# Mutations in a minibinder against an ankyrin repeat protein

The target was a eukaryotic ankyrin repeat protein.

Target sequence: MDVLHYAHENGCPWNENTCEQAAINGHMDVLRYAHENGCPWNENTCEEAARNGHMDVLRYAHENGCPWDKETCRVAAAGGYMDVLRYAHENGCPWDKETCREAAASGHMDVLRYAHENGCPWDKETCRVAAAGGYMDVLRYAHEKGCPWDKSTYYAAARNGQGSCLEYAEENGCLEIEVSGKE

Starting binder sequence: MSEEERKALIAEILSKILDILVPLAKRMRKEHNEYVDRNAGEFDDDDDEDYDPNETEDEERERKEAKAGAQFNAVRALEALIHILKKIRASL

All structures were computed, and the effect of each mutation was inferred from those predictions rather than measured.

## Leucine in place of Lys87

The Leu87 form of the binder was predicted to grip the target about as tightly as the starting design. Lys87, in binder helix 2, had rested against target Ile24, and leucine did the same. This contact apparently needed only a hydrocarbon surface, which either side chain could supply. The starting design remained the current lead.

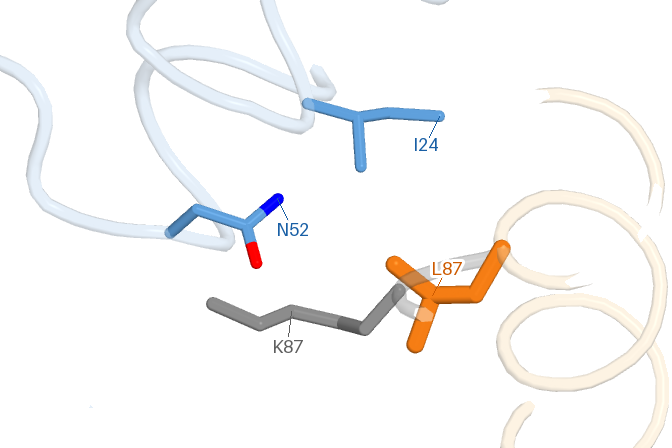
Leucine (orange) in place of binder Lys87 (gray), with target Ile24 and Asn52 in blue. In every panel, a dashed line is a polar contact in that particular model; a bond that most other predictions lack is treated as absent in the text.

## Asparagine in place of Lys86

Once asparagine replaced Lys86, the modelled binder bound far more loosely. This helix 2 lysine had formed salt bridges with target Glu20 and Glu48 while lying against target Ile24. The mutant could not be placed reliably on the target and was discarded. A short, neutral amide probably lacked the reach and charge to engage the glutamates.

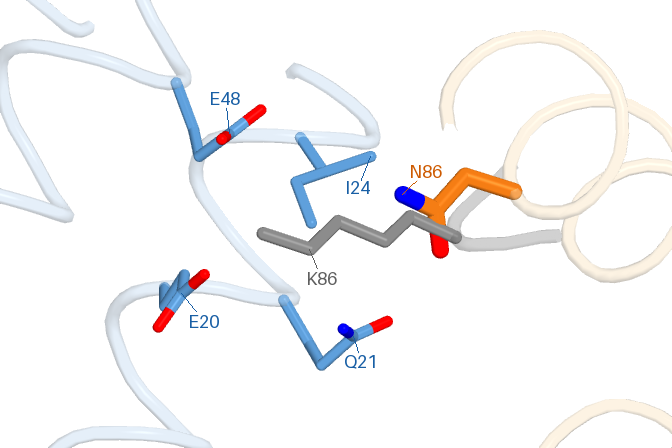
Asparagine in place of binder Lys86, with target Glu20, Gln21, Ile24 and Glu48.

## Tyrosine in place of Phe72

With tyrosine in place of Phe72, predicted affinity stayed about where it was. In helix 2, phenylalanine had nestled against target Arg101, Glu102, Ala105 and Val129. Tyrosine kept that packing except at Arg101 and added a hydrogen bond to Glu102. The exchange appeared to be roughly even, and the current lead kept phenylalanine.

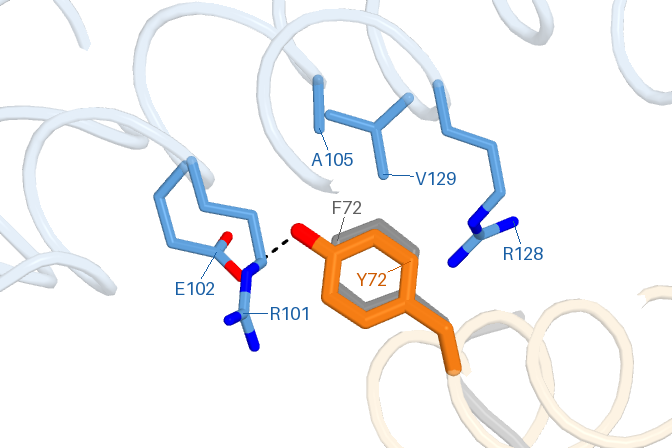
Tyrosine in place of binder Phe72, with target Arg101, Glu102, Ala105 and Val129.

## Histidine in place of Lys86

For the His86 mutant, binding was expected to be far weaker than the current lead's. Whereas lysine had paired with target Glu20 and Glu48, histidine gave no dependable bound structure. Histidine is shorter and mostly uncharged at neutral pH, so it was probably a poor partner for this acidic patch. Lysine was retained.

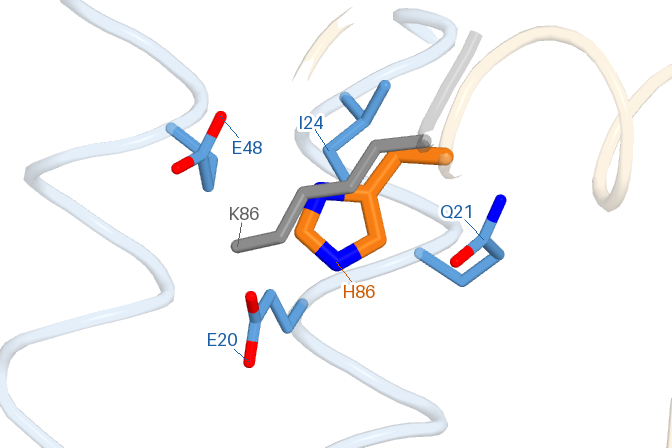
Histidine in place of binder Lys86, with target Glu20, Gln21, Ile24 and Glu48.

## Glutamine in place of Arg29

Glutamine in place of Arg29 yielded a far looser predicted binder. From helix 1, the arginine had formed salt bridges with target Glu98 and Glu102, although it also lay against the similarly charged target Arg74. The mutant's position on the target was uncertain, and it was dropped. Attraction to the glutamates seemed to outweigh any repulsion from Arg74.

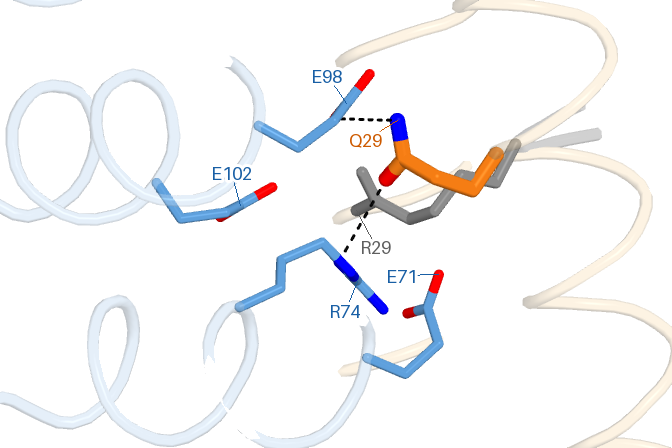
Glutamine in place of binder Arg29, with target Arg74, Glu98 and Glu102.

## Lysine in place of Arg76

The Lys76 form was predicted to grip the target far less tightly. Arg76, in helix 2, had made a salt bridge with target Glu102 and a hydrogen bond to target Ser106. Lysine preserved the charge, yet no convincing complex emerged. The site may have needed arginine's longer reach or its flat, hydrogen-bonding guanidinium group, and arginine stayed.

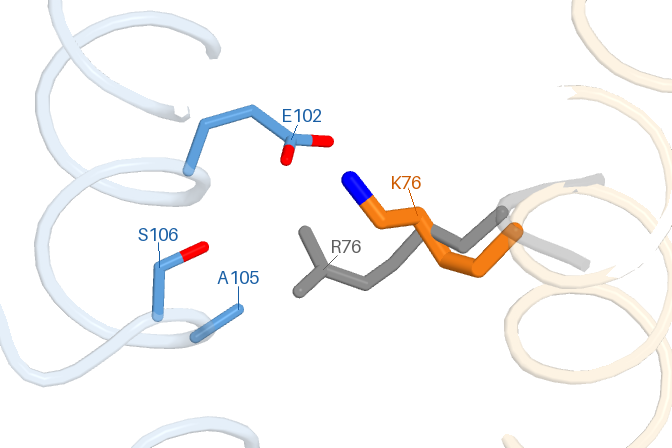
Lysine in place of binder Arg76, overlaid on the earlier design's pose, with target Glu102, Ala105 and Ser106.

## Alanine in place of Lys86

Once alanine replaced Lys86, the binder was expected to bind far more loosely. Its bound orientation was unresolved, and the mutation was not kept. A methyl group offered no charge for target Glu20 and Glu48 and little surface for target Ile24. Together with asparagine and histidine, it suggested a need for a long, positive side chain here.

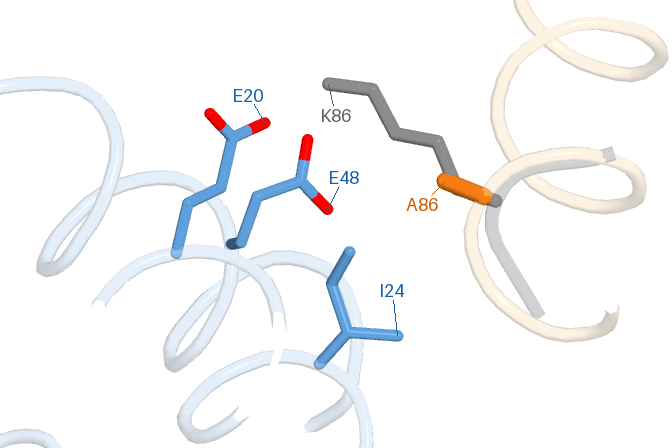
Alanine in place of binder Lys86, overlaid on the earlier design's pose, with target Glu20, Ile24 and Glu48.

## Glutamate in place of Asp46

With glutamate in place of Asp46, predicted affinity rose. The mutation lengthened an acidic side chain in a binder loop by one methylene group. Neither residue made a persistent contact with the target, so the contacts did not explain the gain. This mutant became the current lead, and Glu46 was carried forward.

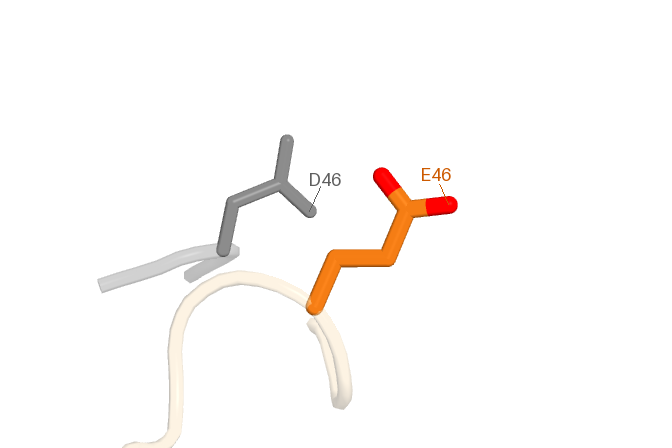
Glutamate in place of binder Asp46, with no target residue near enough to be drawn.

## Isoleucine in place of Arg76

For the Ile76 mutant, expected binding was far weaker than the current lead's. No reliable arrangement of the chains was found, and arginine was kept. Branched, nonpolar isoleucine could reproduce neither the salt bridge to target Glu102 nor the hydrogen bond to target Ser106. As with lysine, the result pointed to a specific role for the guanidinium group.

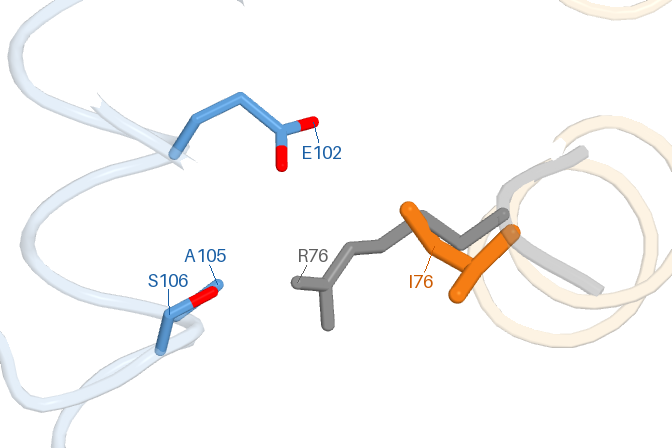
Isoleucine in place of binder Arg76, overlaid on the earlier design's pose, with target Glu102, Ala105 and Ser106.

## Tyrosine in place of Arg29

Tyrosine in place of Arg29 was predicted to yield a much looser binder. Arginine had packed against target Arg74 and Glu98 and paired its charge with target Glu98 and Glu102. The mutant had no well-defined binding mode and was set aside. Aromatic bulk and a hydroxyl apparently could not substitute for that charge.

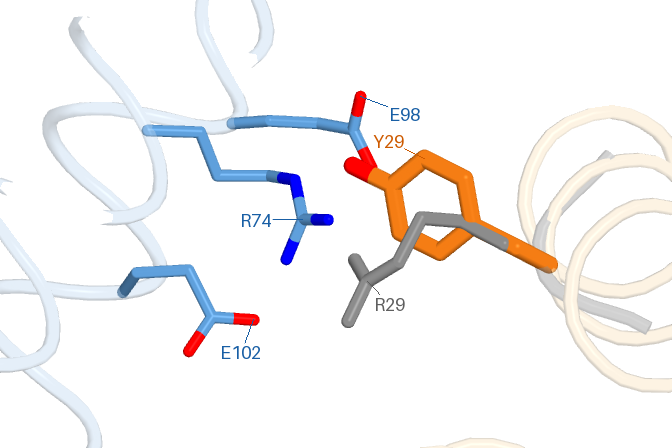
Tyrosine in place of binder Arg29, overlaid on the earlier design's pose, with target Arg74, Glu98 and Glu102.

## Glutamine in place of Glu62

The Gln62 form was predicted to grip the target more tightly. In the current lead, Glu62 of helix 2 had leaned on target Tyr155, without the salt bridge to target Arg159 seen in the starting design. Glutamine kept the packing and gained a backbone hydrogen bond to Arg159. A neutral amide may have suited the ring better than an unpaired carboxylate. The mutant, carrying Glu46 and Gln62, became the current lead.

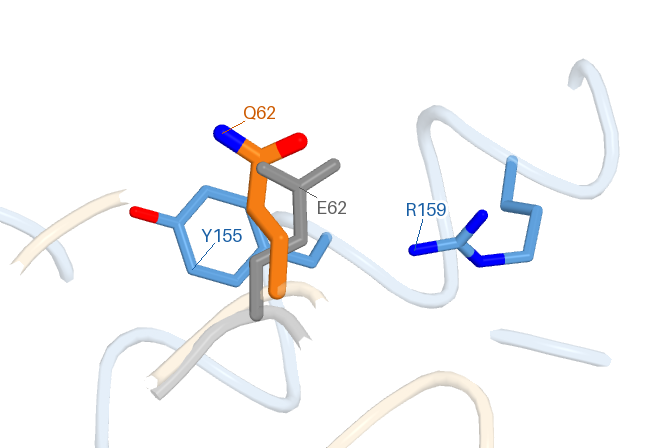
Glutamine in place of binder Glu62, with target Tyr155 and Arg159.

## Histidine in place of Asn33

Once histidine replaced Asn33, the modelled binder bound far more loosely. This helix 1 asparagine had hydrogen-bonded to target Glu98 and Arg101, whereas histidine only rested on target Lys97. Elsewhere, binder Asn39 and Gln62 lost backbone hydrogen bonds to target Lys124 and Arg159, respectively, and binder Phe72 came away from Arg101. The bulkier ring probably disturbed the fit beyond its own site, and it was rejected.

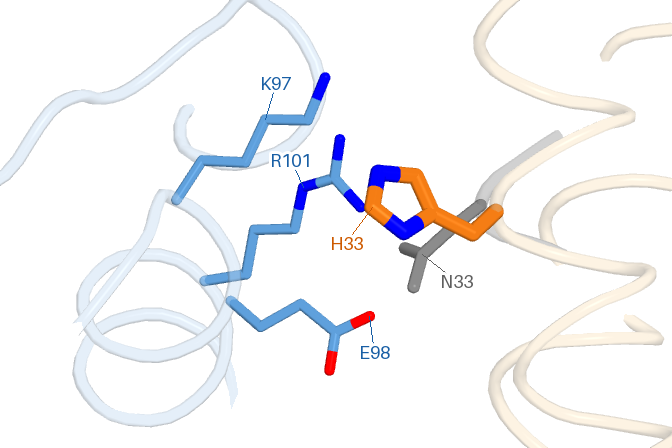
Histidine in place of binder Asn33, with target Lys97, Glu98 and Arg101.

## Tyrosine in place of Gly69

With tyrosine in place of Gly69, computed affinity fell. The helix 2 glycine had only grazed target Arg128. Tyrosine pressed against target Arg128, Ala132, Arg159 and Asn160 and hydrogen-bonded to Asn160. However, binder Glu65 traded packing against target Tyr155 for Arg128, and binder Asn39 and Gln62 lost their backbone hydrogen bonds to the target. The added bulk seemed to displace more useful contacts, and glycine stayed.

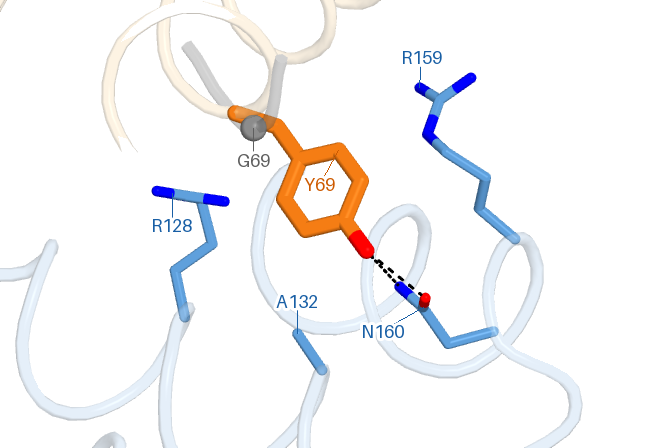
Tyrosine in place of binder Gly69, with target Arg128, Ala132, Arg159 and Asn160.

## Isoleucine in place of Phe72

For the Ile72 mutant, binding was expected to be far weaker than the current lead's. Phenylalanine had covered target Arg101, Glu102, Ala105 and Val129, but isoleucine merely brushed target Arg128. Binder Asp37 gained a salt bridge with Arg101, while binder Gln62 lost its backbone hydrogen bond to target Arg159. Since tyrosine had been tolerated, the site probably required a broad aromatic ring. Phenylalanine was retained.

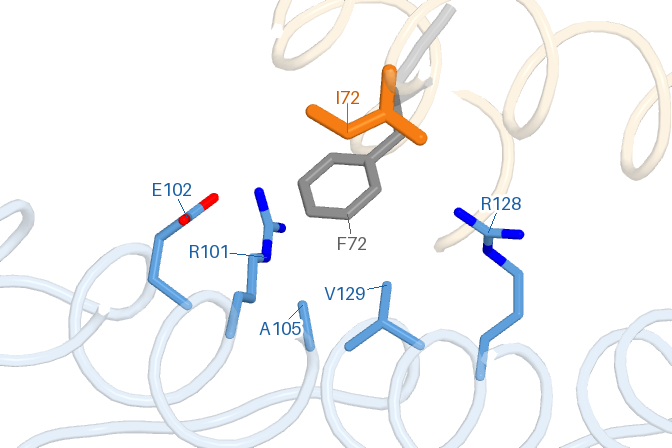
Isoleucine in place of binder Phe72, with target Arg101, Glu102, Ala105, Arg128 and Val129.

## Aspartate in place of Ala66

Aspartate in place of Ala66 yielded a looser predicted binder. In helix 2, alanine had scarcely reached target Arg159, with which aspartate formed a salt bridge. Meanwhile, binder Gln62 lost its contacts with target Tyr155 and Arg159, and binder Glu65 lost its salt bridge with target Arg128. The new pairing apparently cost more than it contributed, and the mutation was dropped.

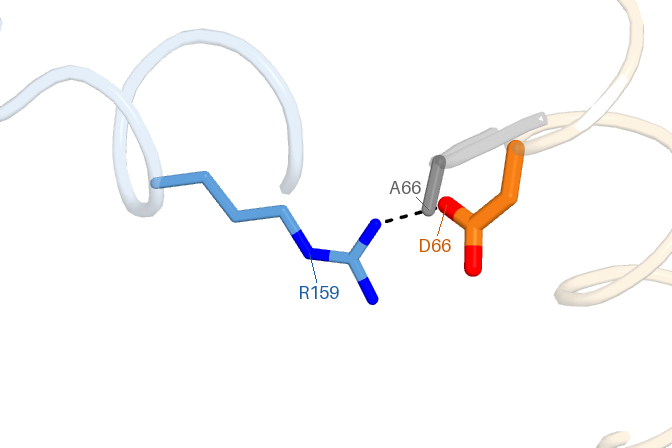
Aspartate in place of binder Ala66, with target Arg159.

## Glutamate in place of Arg29

The Glu29 form was predicted to grip the target far less tightly. It gave no trustworthy complex and was discarded. Although glutamate might have complemented target Arg74, it would also have faced target Glu98 and Glu102, the arginine's former partners. Like glutamine and tyrosine, it implied that this position needed positive charge.

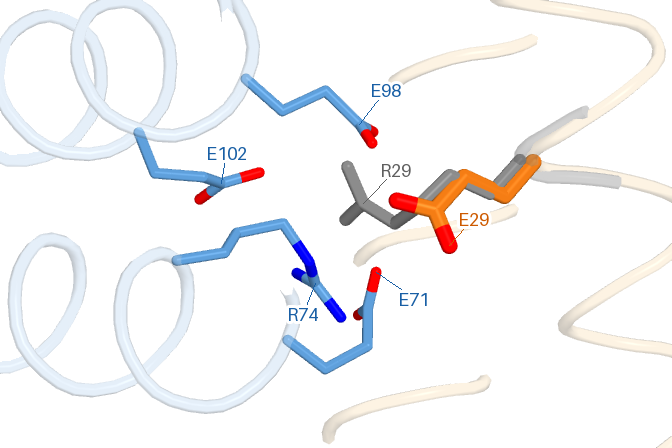
Glutamate in place of binder Arg29, overlaid on the earlier design's pose, with target Arg74, Glu98 and Glu102.

## Aspartate in place of Gln62

Once aspartate replaced Gln62, the binder was predicted to bind more loosely. Aspartate formed a salt bridge with target Arg159 but gave up the backbone hydrogen bond to that residue and the packing against target Tyr155. Both glutamate and glutamine had reached this ring, so aspartate was perhaps too short. The current lead kept glutamine.

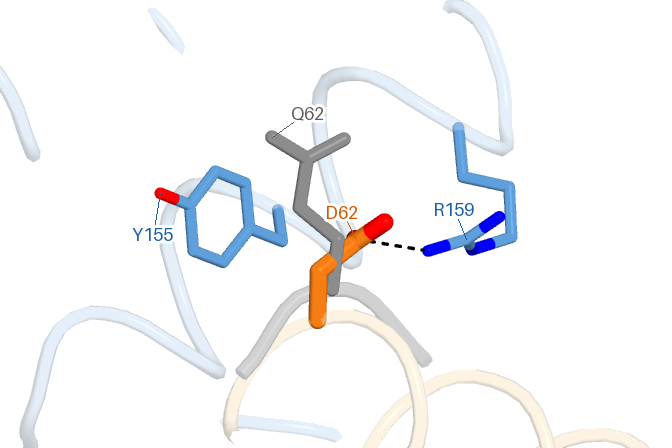
Aspartate in place of binder Gln62, with target Tyr155 and Arg159.

## Glutamate in place of Arg61

With glutamate in place of Arg61, predicted affinity rose. The helix 2 arginine had lain against the positive target Lys151. Glutamate settled against target Tyr155 instead, though near the negative target Asp150. Binder His32 and Glu65 gained packing against target Glu125 and Arg128, respectively, while binder Gln62 lost its backbone hydrogen bond to target Arg159. The added packing and relief of repulsion from Lys151 plausibly outweighed the costs, and the mutation was kept.

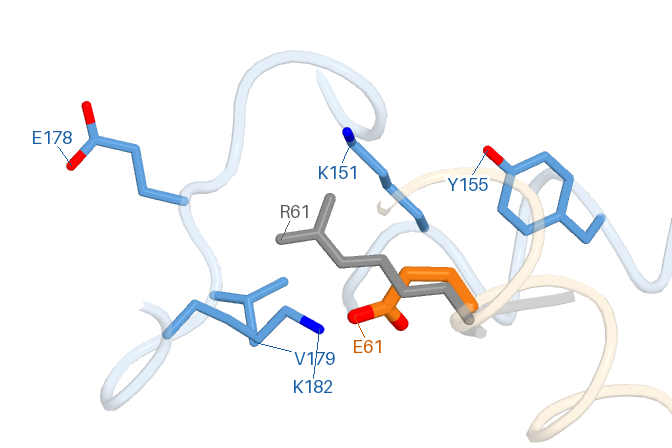
Glutamate in place of binder Arg61, with target Lys151, Tyr155, Glu178, Val179 and Lys182.

## Final design and target preferences

The best design combined Glu46, Glu61 and Gln62. It was predicted to bind far better than the starting design, through a confidently modelled interface.

Final binder sequence: MSEEERKALIAEILSKILDILVPLAKRMRKEHNEYVDRNAGEFDDEDDEDYDPNETEDEEEQRKEAKAGAQFNAVRALEALIHILKKIRASL

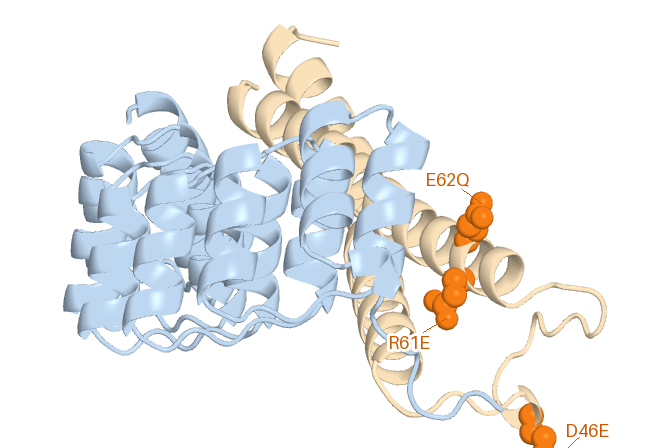
The final complex, with the target in pale blue, the binder in pale orange and the side chains that differ from the start as orange spheres.

The predictions favored long, positive binder side chains at the target's acidic patches: Lys86 for target Glu20 and Glu48, Arg29 for target Glu98 and Glu102, and Arg76 for target Glu102 and nearby Ser106. They also favored a compact amide at binder position 33 and an aromatic ring at 72, while position 87 accepted lysine or leucine. Binder Asp37, Asp58, Glu65 and Glu79 formed salt bridges with basic target residues, but their importance was not tested.

Around target Lys151, Tyr155 and Arg159, the predictions preferred glutamate at binder position 61 and glutamine at 62, both long enough to lie against the tyrosine. The preference for glutamate at loop position 46 remained unexplained.

The predictions disfavored removing the binder's charge at 29 or 86, replacing Arg76 even with lysine, losing the ring at 72, and introducing rings at 33 or 69. They also disfavored aspartate at 62 or 66, where a new salt bridge to target Arg159 came at the expense of existing packing against target Tyr155.